Engineer: The target is an SCP domain-containing protein from Caenorhabditis.

Target sequence: MKLFILLLLLVSTAYNQYPRLPDYRRQRCADETNAYRSHYAKQHSIANMNKLDYNPELEQKLLDKWASIEQCPDTSVKYEDGFVFGLNVKNSKGLIHNLASNAGSMEIACIETTGCEDVPVLSIVMDFG

Starting antibody Fv, with heavy (HC) and light (LC) chains each numbered sequentially: VH: EVQLQQSGPELVQPGASVKISCKTSGYTSIFDFIHWVKQSHGKSLEWIGGIYLGSGGTSYKQSFKDKATLTVDKSSSTAYMELNSLTSEDSAVYYCATDGSVYWGQGTLVTVSA VL: DILLTQSPAILSVSPGERVSFSCRASQSVNNNLHWFQQRINGSPRLLIEYASNLKSGIPSRFSGSGSGTDFTLTINSVESEDIADYYCQQGDQLPLTFGSGTKLEIK

The two are predicted to dock like this:
Amino acid sequence: MKLFILLLLLVSTAYNQYPRLPDYRRQRCADETNAYRSHYAKQHSIANMNKLDYNPELEQKLLDKWASIEQCPDTSVKYEDGFVFGLNVKNSKGLIHNLASNAGSMEIACIETTGCEDVPVLSIVMDFG
Amino acid sequence: EVQLQQSGPELVQPGASVKISCKTSGYTSIFDFIHWVKQSHGKSLEWIGGIYLGSGGTSYKQSFKDKATLTVDKSSSTAYMELNSLTSEDSAVYYCATDGSVYWGQGTLVTVSA
Amino acid sequence: DILLTQSPAILSVSPGERVSFSCRASQSVNNNLHWFQQRINGSPRLLIEYASNLKSGIPSRFSGSGSGTDFTLTINSVESEDIADYYCQQGDQLPLTFGSGTKLEIK
């Protein structure tokens, strides 16, 4: 039993080697995403676009998703298990549109994806409402 | 490649205002954030605040809230910092930098003449 | 605000010597501590991010260590091009803060 607990701790540590964002950066990620969703809703006459709240518990889904990737992905969107993932979010009008267009999403989390680009790049997850 | 090009040096009189520009290229995410940093002669670096290039949302160090105003022109990807009511204590080199501080502008020297 | 205390203020060494720069935070910044080099008349240059991650293009003689409140930048074998001021910076809380710097001189 103690050996299994130690093994689980080691595996968990390996999955969490990327730093989680400090609180001000978590809020920045949510705020900027909400700004895009608000603009999108106005542009497309969407009456009930939810404001995303940051949920740090969703960060683990990003960490698990990132740990399963052998090397840095191209910017992409993935839909899995009631969540939408934006991986390596760079300037891509189609990607931003896909992330902003789901009015039913209520929560967001973000991580910094390191080692792929010279500047920090974020990956995000939202519930698929 | 991300590049930050700042406006040239400023020589100004006390009480005046100055507006420094930081033109960005290659910095294209919705999460792009530009930091502004002050460095007085012979002293360390001091964070002033920052601004999102996309939304124009700002964050300020409390001591700079009444001194600095950050704005952005989204169409040109240019961030601006305006410093008001200048005194000799505002004489410094001012830098813009990307999030993560990986890329820095070349600096803008502001000299407030006595 | 998180105070970063750098010591010593000046390091004076001979070429080839190993040198270490200290940065102490007034409270934990986890691993969100970064090291910069600034040569005379130059902009700051990021050397180490997140305490120990060497940036691409930075010579391998540079390394960083520490977590929490105590951090160290090390140059394994100092070269003349390393003459500069060195700053630590924390990114864990706003306002972002920098240390007072350590000047590296060559004897």

Analyst: Nothing here is measured in a lab: structures and outcomes alike are computed predictions.

Engineer: Does the variant with HC p.Phe33Tyr and HC p.Tyr52Phe gain or lose affinity?

Analyst: It gains predicted affinity and becomes the baseline. Both rings still lie against target Arg28, and HC Phe52 still touches target Glu32. HC Tyr52's hydrogen bonds to target Arg28 disappear, so they seem dispensable. Packing also appears elsewhere, on target Tyr24 and Val119, and neither substitution can take sole credit.

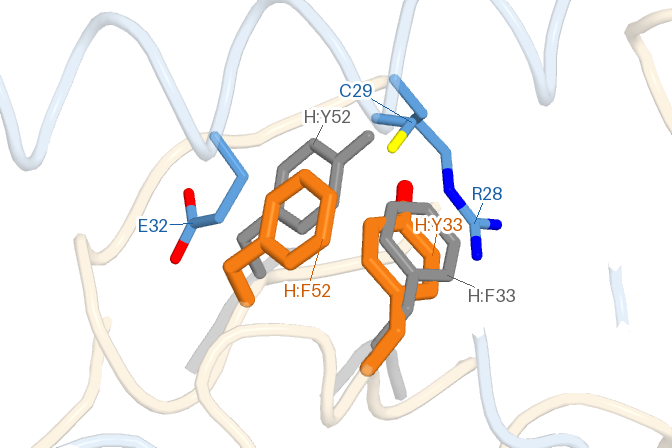
HC p.Phe33Tyr and HC p.Tyr52Phe near target Arg28 and Glu32, with old side chains gray, new ones orange and target residues blue. The close-ups each come from a single predicted structure, whose polar contacts are dashed; the text goes by what most predictions agree on, which may be fewer bonds.

Engineer: Imagine adding HC p.Gly54Phe, LC p.Asn32Tyr and LC p.Gly91Ser. How does affinity compare?

Analyst: It is predicted to be higher, and all three carry forward. HC Gly54 hardly reaches the target, whereas phenylalanine rests against target Tyr36 and His39. LC Tyr32 turns a glancing contact with target Pro22 into packing and hydrogen-bonds to the target Arg20 backbone. LC Ser91 keeps the backbone bond to target Tyr24. The added rings plausibly help by covering unused surface.

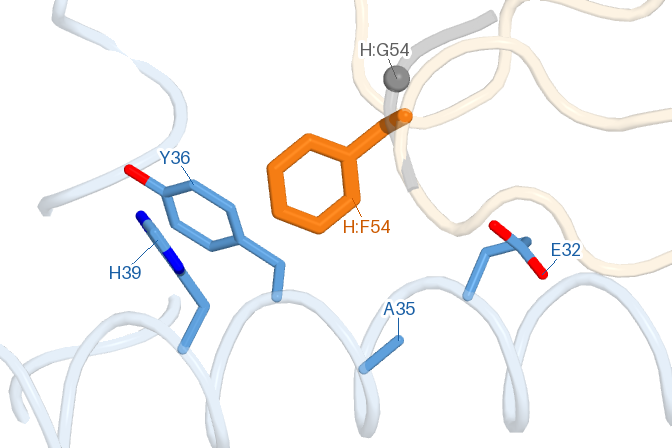
HC p.Gly54Phe near target Glu32, Tyr36 and His39.

Engineer: Do HC p.Ser59Arg and HC p.Gly100Ile make the association less stable?

Analyst: Yes, predicted stability falls, so the baseline stays. HC Ile100 packs against target Pro120, which glycine only grazes. However, HC Arg59 gives up serine's hydrogen bond to target Arg28 and scarcely reaches target Asp31. Placing a positive charge near target Arg28 may be the cost.

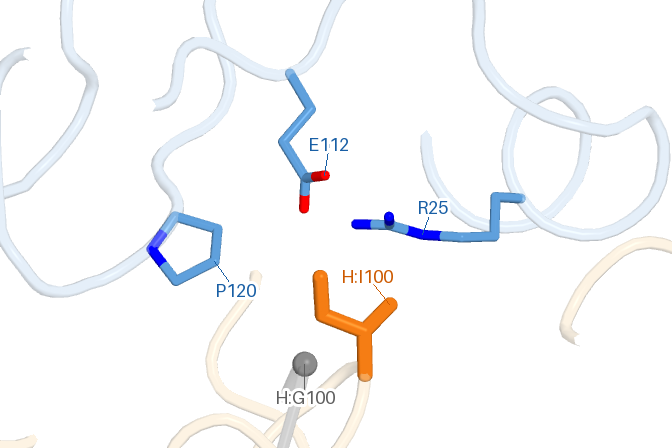
HC p.Gly100Ile near target Arg25, Glu112 and Pro120.

Engineer: Do HC p.Gly100Asp and HC p.Val102Tyr do anything to binding?

Analyst: Not really; they are predicted to be neutral and are not kept. In CDR-H3, HC Asp100 meets target Pro120, and HC Tyr102 extends valine's contact with target Val119 to both its neighbours. Meanwhile, LC hydrogen bonds to target Glu112 and Asp118 disappear, perhaps cancelling any benefit.

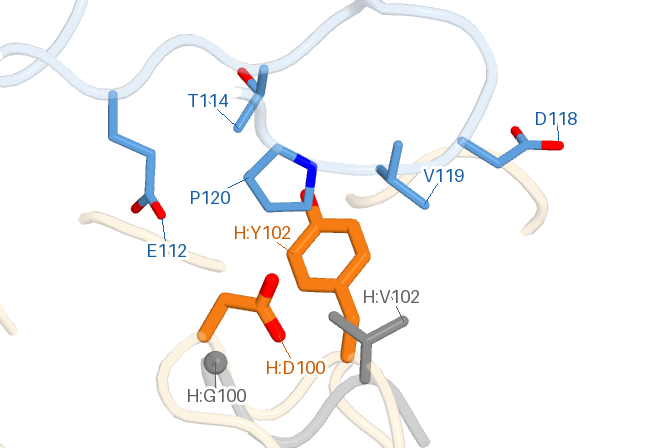
HC p.Gly100Asp and HC p.Val102Tyr near target Asp118, Val119 and Pro120.

Engineer: Tell me whether HC p.Ile30Gly with HC p.Phe52Lys gains or loses affinity.

Analyst: The pair loses a great deal of predicted affinity and is discarded. HC Gly30 trades isoleucine's packing against target Tyr36 and Ile96 for backbone hydrogen bonds. HC Lys52 retains the ring's partners and adds a salt bridge to target Asp31, but the binder shifts position. Losing a hydrophobic anchor and loosening CDR-H1 could explain this, though the substitutions are not separated.

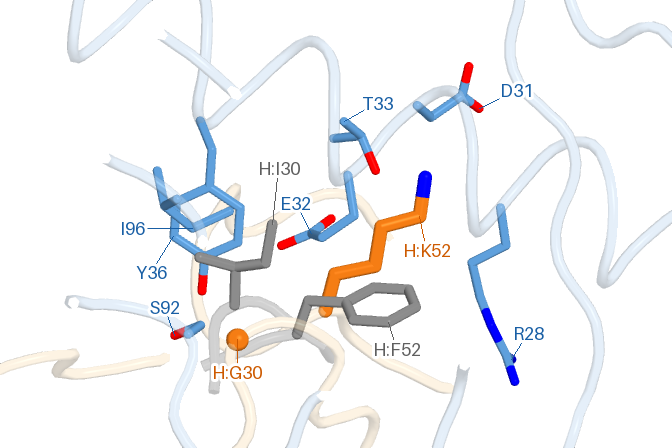
HC p.Ile30Gly and HC p.Phe52Lys near target Arg28, Asp31, Tyr36 and Ile96.

Engineer: Suppose only HC p.Gly26Asn and LC p.Leu94Ile differ from the baseline. How does affinity compare?

Analyst: Modelled affinity is comparable, so the baseline stands. HC position 26 has no lasting target contact either way, and LC Ile94 sits against target Tyr24 as the equally sized leucine does.

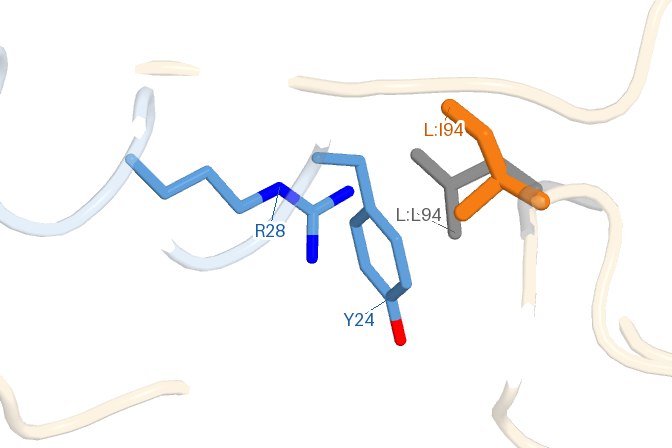
LC p.Leu94Ile near target Tyr24 and Arg28.

Engineer: Do HC p.Thr98Val, LC p.Tyr32Leu and LC p.Leu94Val destabilize the association?

Analyst: Yes, it is predicted to be far less stable, and none is kept. LC Leu32 still meets target Pro22 but loses the bond to the target Arg20 backbone. LC Val94 still touches target Tyr24, and HC position 98 makes no consistent contact before or after. Elsewhere, a bond to target Arg28 and packing on target Glu112 vanish while other bonds form. These changes don't readily explain so large a drop.

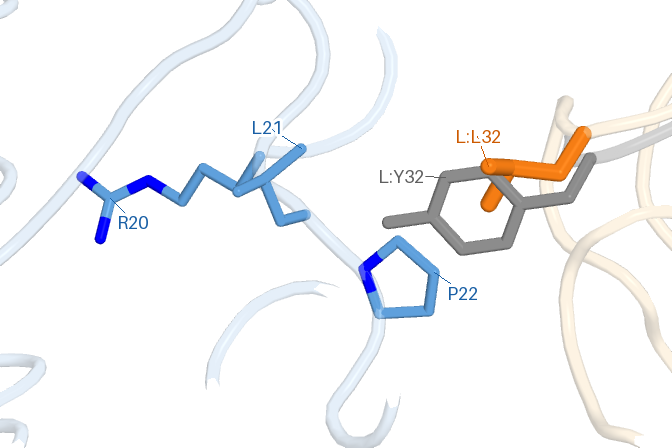
LC p.Tyr32Leu near target Arg20, Leu21 and Pro22.

Engineer: Does LC p.Tyr32Leu affect binding when paired with HC p.Gly26Ser?

Analyst: The prediction is neutral, leaving the baseline unchanged. HC Ser26 stays off the target, and LC Leu32 again loses the hydrogen bond while holding target Pro22. That suggests the previous drop involves HC Val98, LC Val94 or the combination.

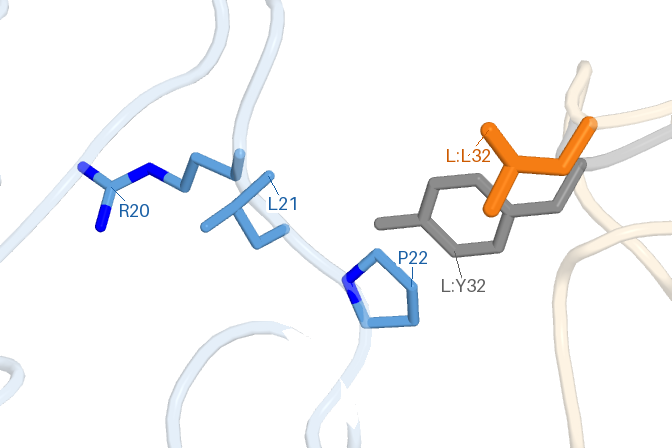
LC p.Tyr32Leu beside target Arg20 and Pro22.

Engineer: Is affinity gained or lost with HC p.Phe31Tyr and LC p.Asp92Gly?

Analyst: Predicted affinity rises, making this the baseline. HC Tyr31 keeps the ring against target Glu32, Val89, Leu122 and Ile124, loses target Cys29, and adds a hydrogen bond to target Thr33. A hydroxyl finding a partner in a largely hydrophobic pocket is a plausible benefit. LC position 92 only brushes target Pro22 and Tyr24 either way, though it could contribute indirectly.

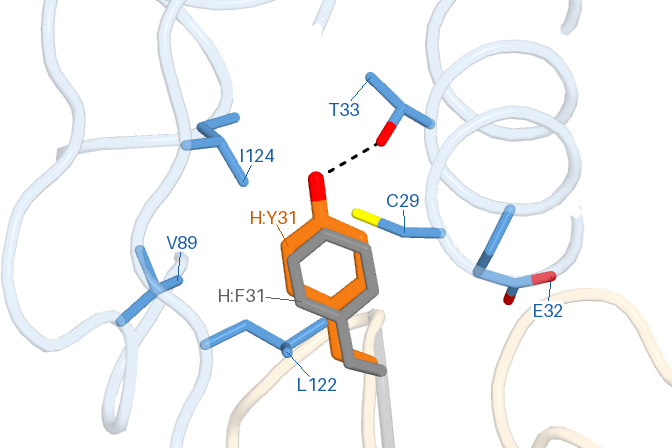
HC p.Phe31Tyr near target Thr33, Val89, Leu122 and Ile124.

Engineer: Picture that baseline with HC p.Ser55Gly and HC p.Tyr103Asp. How does it compare?

Analyst: Expected affinity is roughly unchanged, and neither is adopted. HC Gly55 loses the side-chain bond to target Glu32 but keeps the backbone one. HC Asp103 gives up tyrosine's bond to target Asp118 and its packing there and on target Val119. Those contacts appear to contribute little.

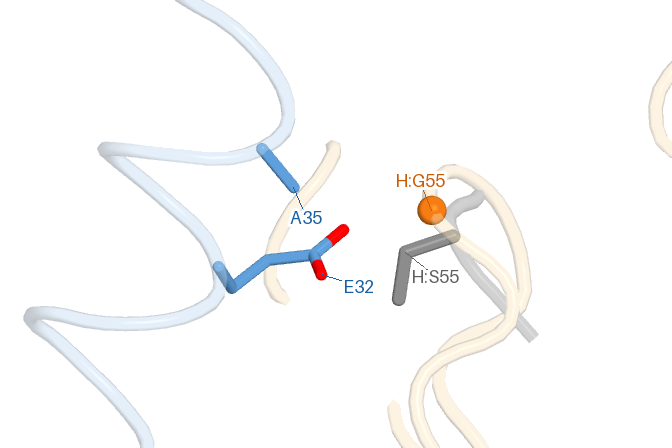
HC p.Ser55Gly near target Glu32 and Ala35.

Engineer: Is the association less stable with HC p.Asp99Glu, LC p.Asn53Arg and LC p.Ser91Gly?

Analyst: No, computed stability is about the same, so the baseline holds. HC Glu99 preserves the salt bridges to target Arg25 and Arg28, and LC Gly91 needs no side chain to keep its backbone bond to target Tyr24. LC Arg53 newly bonds to target Thr114 and the target Gln17 backbone, without evident benefit.

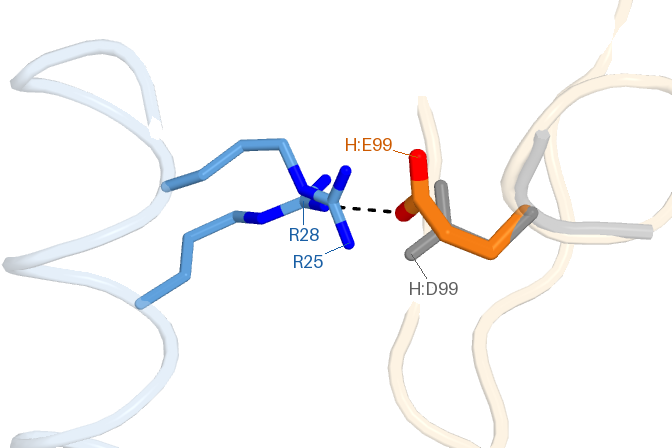
HC p.Asp99Glu near target Arg25 and Arg28.

Engineer: Do HC p.Ser29Lys and HC p.Phe54Met change binding at all?

Analyst: Yes, they weaken predicted binding and are dropped. HC Lys29 lies against target Lys90 but loses serine's bond to the target Val89 backbone, and neighbouring HC Thr28 loses contacts with that loop. HC Met54 no longer covers target Tyr36 and His39, which may suit a flat ring better. Either loss could matter.

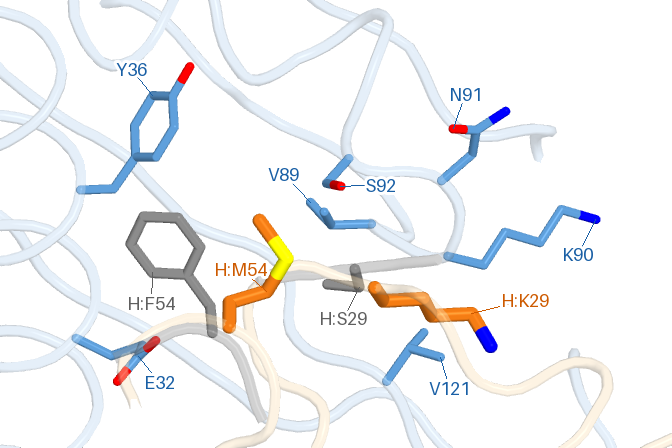
HC p.Ser29Lys and HC p.Phe54Met near target Tyr36, Val89 and Lys90.

Engineer: Does a variant with HC p.Ser29Asn and LC p.Tyr32Lys gain or lose affinity?

Analyst: It loses predicted affinity and is set aside. HC Asn29 keeps the bond to the target Val89 backbone and adds contacts with target Lys90 and Asn91. LC Lys32 still bonds to the target Arg20 backbone but leaves target Pro22. Given the neutral trial with leucine, packing may matter more there than the bond, although HC Asp99 also loses its bridge to target Arg28.

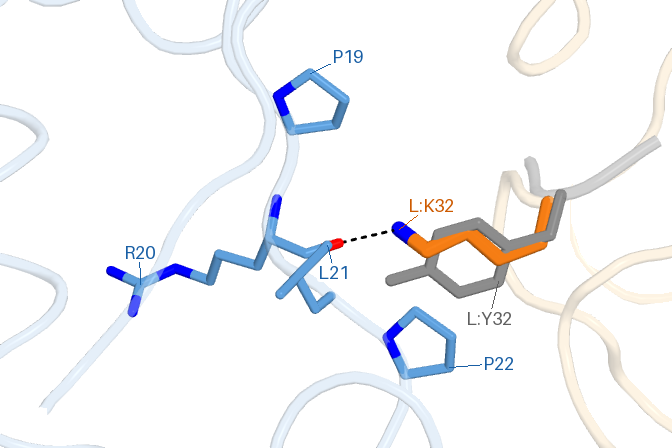
LC p.Tyr32Lys near target Arg20 and Pro22.

Engineer: How does a version with HC p.Tyr33Lys and LC p.Tyr32Phe compare with the baseline?

Analyst: Its modelled affinity is lower, so it is not kept. HC Lys33 still touches target Arg28, but replaces a ring suited to arginine's flat, charged end with a like charge. Repulsion is a likely cause. LC Phe32 retains target Pro22 and loses the bond to target Arg20.

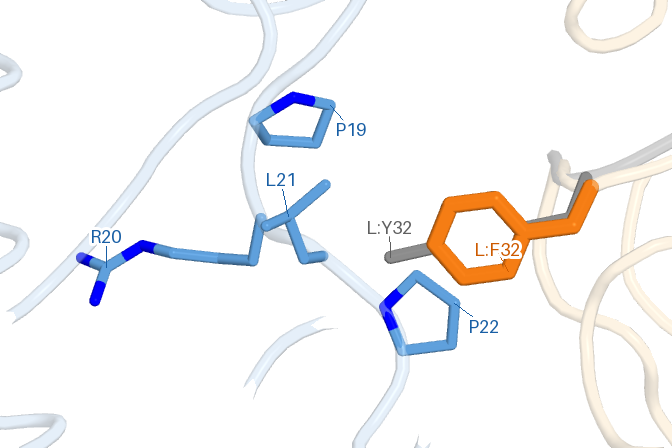
LC p.Tyr32Phe near target Arg20 and Pro22.

Engineer: Does LC p.Tyr32Phe with HC p.Thr28Asp make the association less stable?

Analyst: No, predicted stability is similar, and the baseline remains. HC Asp28 keeps a backbone bond to target Ser92 but loses threonine's contacts with target Lys90 and Asn91. LC Phe32 again packs against target Pro22 without the hydrogen bond, which points toward HC Lys33 as the previous trial's problem.

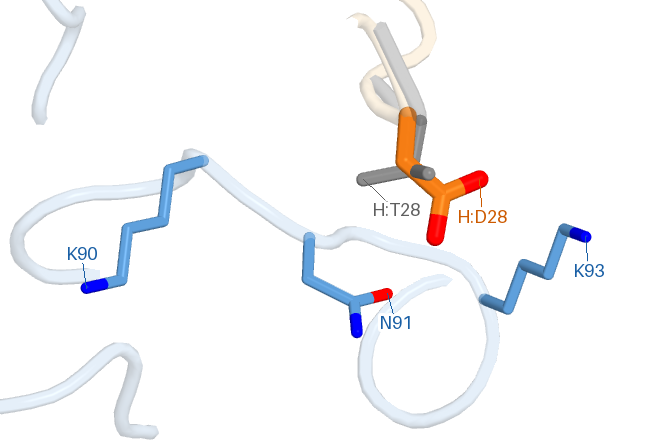
HC p.Thr28Asp near target Lys90, Asn91 and Lys93.

Engineer: Do HC p.Phe52Arg and HC p.Tyr103Trp have any effect on binding?

Analyst: Not appreciably, by prediction, so neither carries forward. HC Arg52 maintains packing against target Arg28 and Glu32 and adds a salt bridge to target Asp31. HC Trp103 keeps tyrosine's packing but not its bond to target Asp118. Positive charge thus seems tolerable at HC position 52, casting more suspicion on HC Gly30 in the earlier trial.

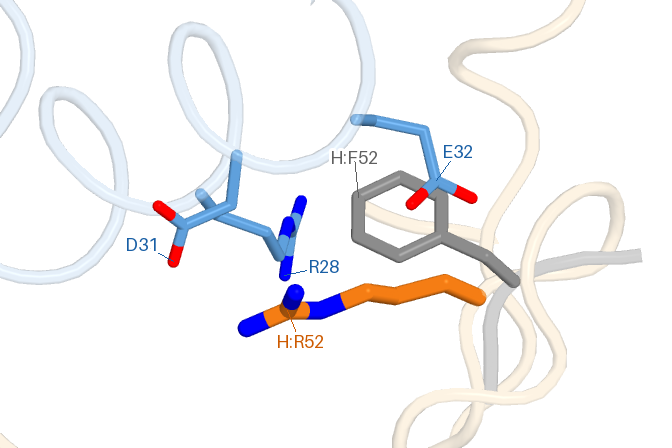
HC p.Phe52Arg near target Arg28, Asp31 and Glu32.

Engineer: Tell me whether HC p.Gly100Tyr, LC p.Glu49Ser and LC p.Lys55His raise or lower affinity.

Analyst: Neither; predicted affinity is about level, and the baseline stays. HC Tyr100 reaches target Arg25, Glu112 and Pro120, hydrogen-bonding to the first two. LC His55 makes firmer contact with target Asp118, while framework LC Ser49 loses a faint contact with target Thr114. HC Thr28 loses its bonds to target Lys90 and Ser92, possibly offsetting the additions.

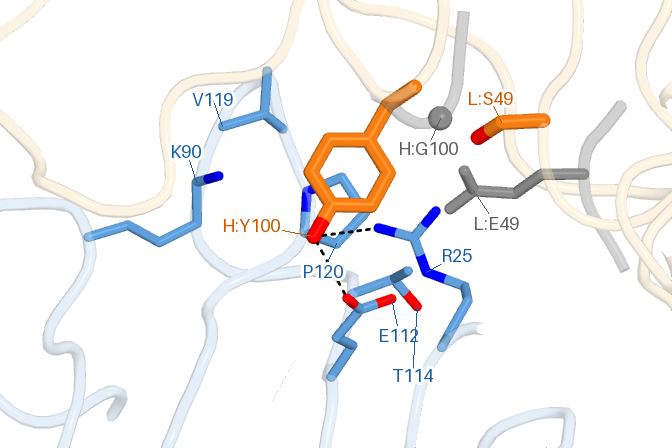
HC p.Gly100Tyr and LC p.Glu49Ser near target Arg25, Glu112, Thr114 and Pro120.

Engineer: Which design is best overall?

Analyst: The one carrying HC p.Phe31Tyr, HC p.Phe33Tyr, HC p.Tyr52Phe, HC p.Gly54Phe, LC p.Asn32Tyr, LC p.Gly91Ser and LC p.Asp92Gly. It is predicted to bind far better than the start, with a confidently modelled interface.

Its sequence: VH: EVQLQQSGPELVQPGASVKISCKTSGYTSIYDYIHWVKQSHGKSLEWIGGIFLFSGGTSYKQSFKDKATLTVDKSSSTAYMELNSLTSEDSAVYYCATDGSVYWGQGTLVTVSA VL: DILLTQSPAILSVSPGERVSFSCRASQSVNNYLHWFQQRINGSPRLLIEYASNLKSGIPSRFSGSGSGTDFTLTINSVESEDIADYYCQQSGQLPLTFGSGTKLEIK

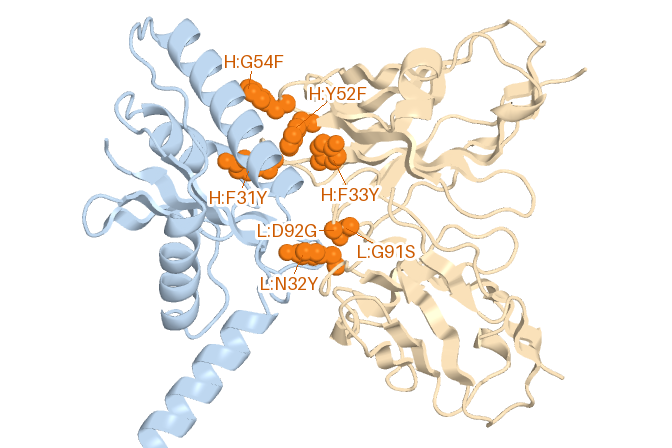
The final complex, with the target pale blue, the binder pale orange and side chains that differ from the start as orange spheres.

Engineer: What does this target want from a binder?

Analyst: Because the substitutions come in groups, individual roles are inferred. The predictions favor tyrosine at HC 31, filling the pocket by target Val89, Leu122 and Ile124 while bonding to target Thr33. Around target Tyr36, they favor hydrophobic isoleucine at HC 30 and an aromatic ring at HC 54. Target Arg28 suits a ring at HC 33 and a large packing side chain at HC 52, while either acid at HC 99 bridges to target Arg25 and Arg28. LC 32 does best covering target Pro22, with tyrosine, phenylalanine or leucine, and small, polar serine suits HC 29 beside the target Val89 backbone.

The predictions disfavor variants with lysine at HC 29, HC 33 or LC 32, arginine at HC 59, or glycine at HC 30, and the one with valines at both HC 98 and LC 94. Extra contacts from HC 100, HC 102 or LC 53 bring no predicted gain in the combinations tried, so preserving the central packing appears to matter more than enlarging the interface there.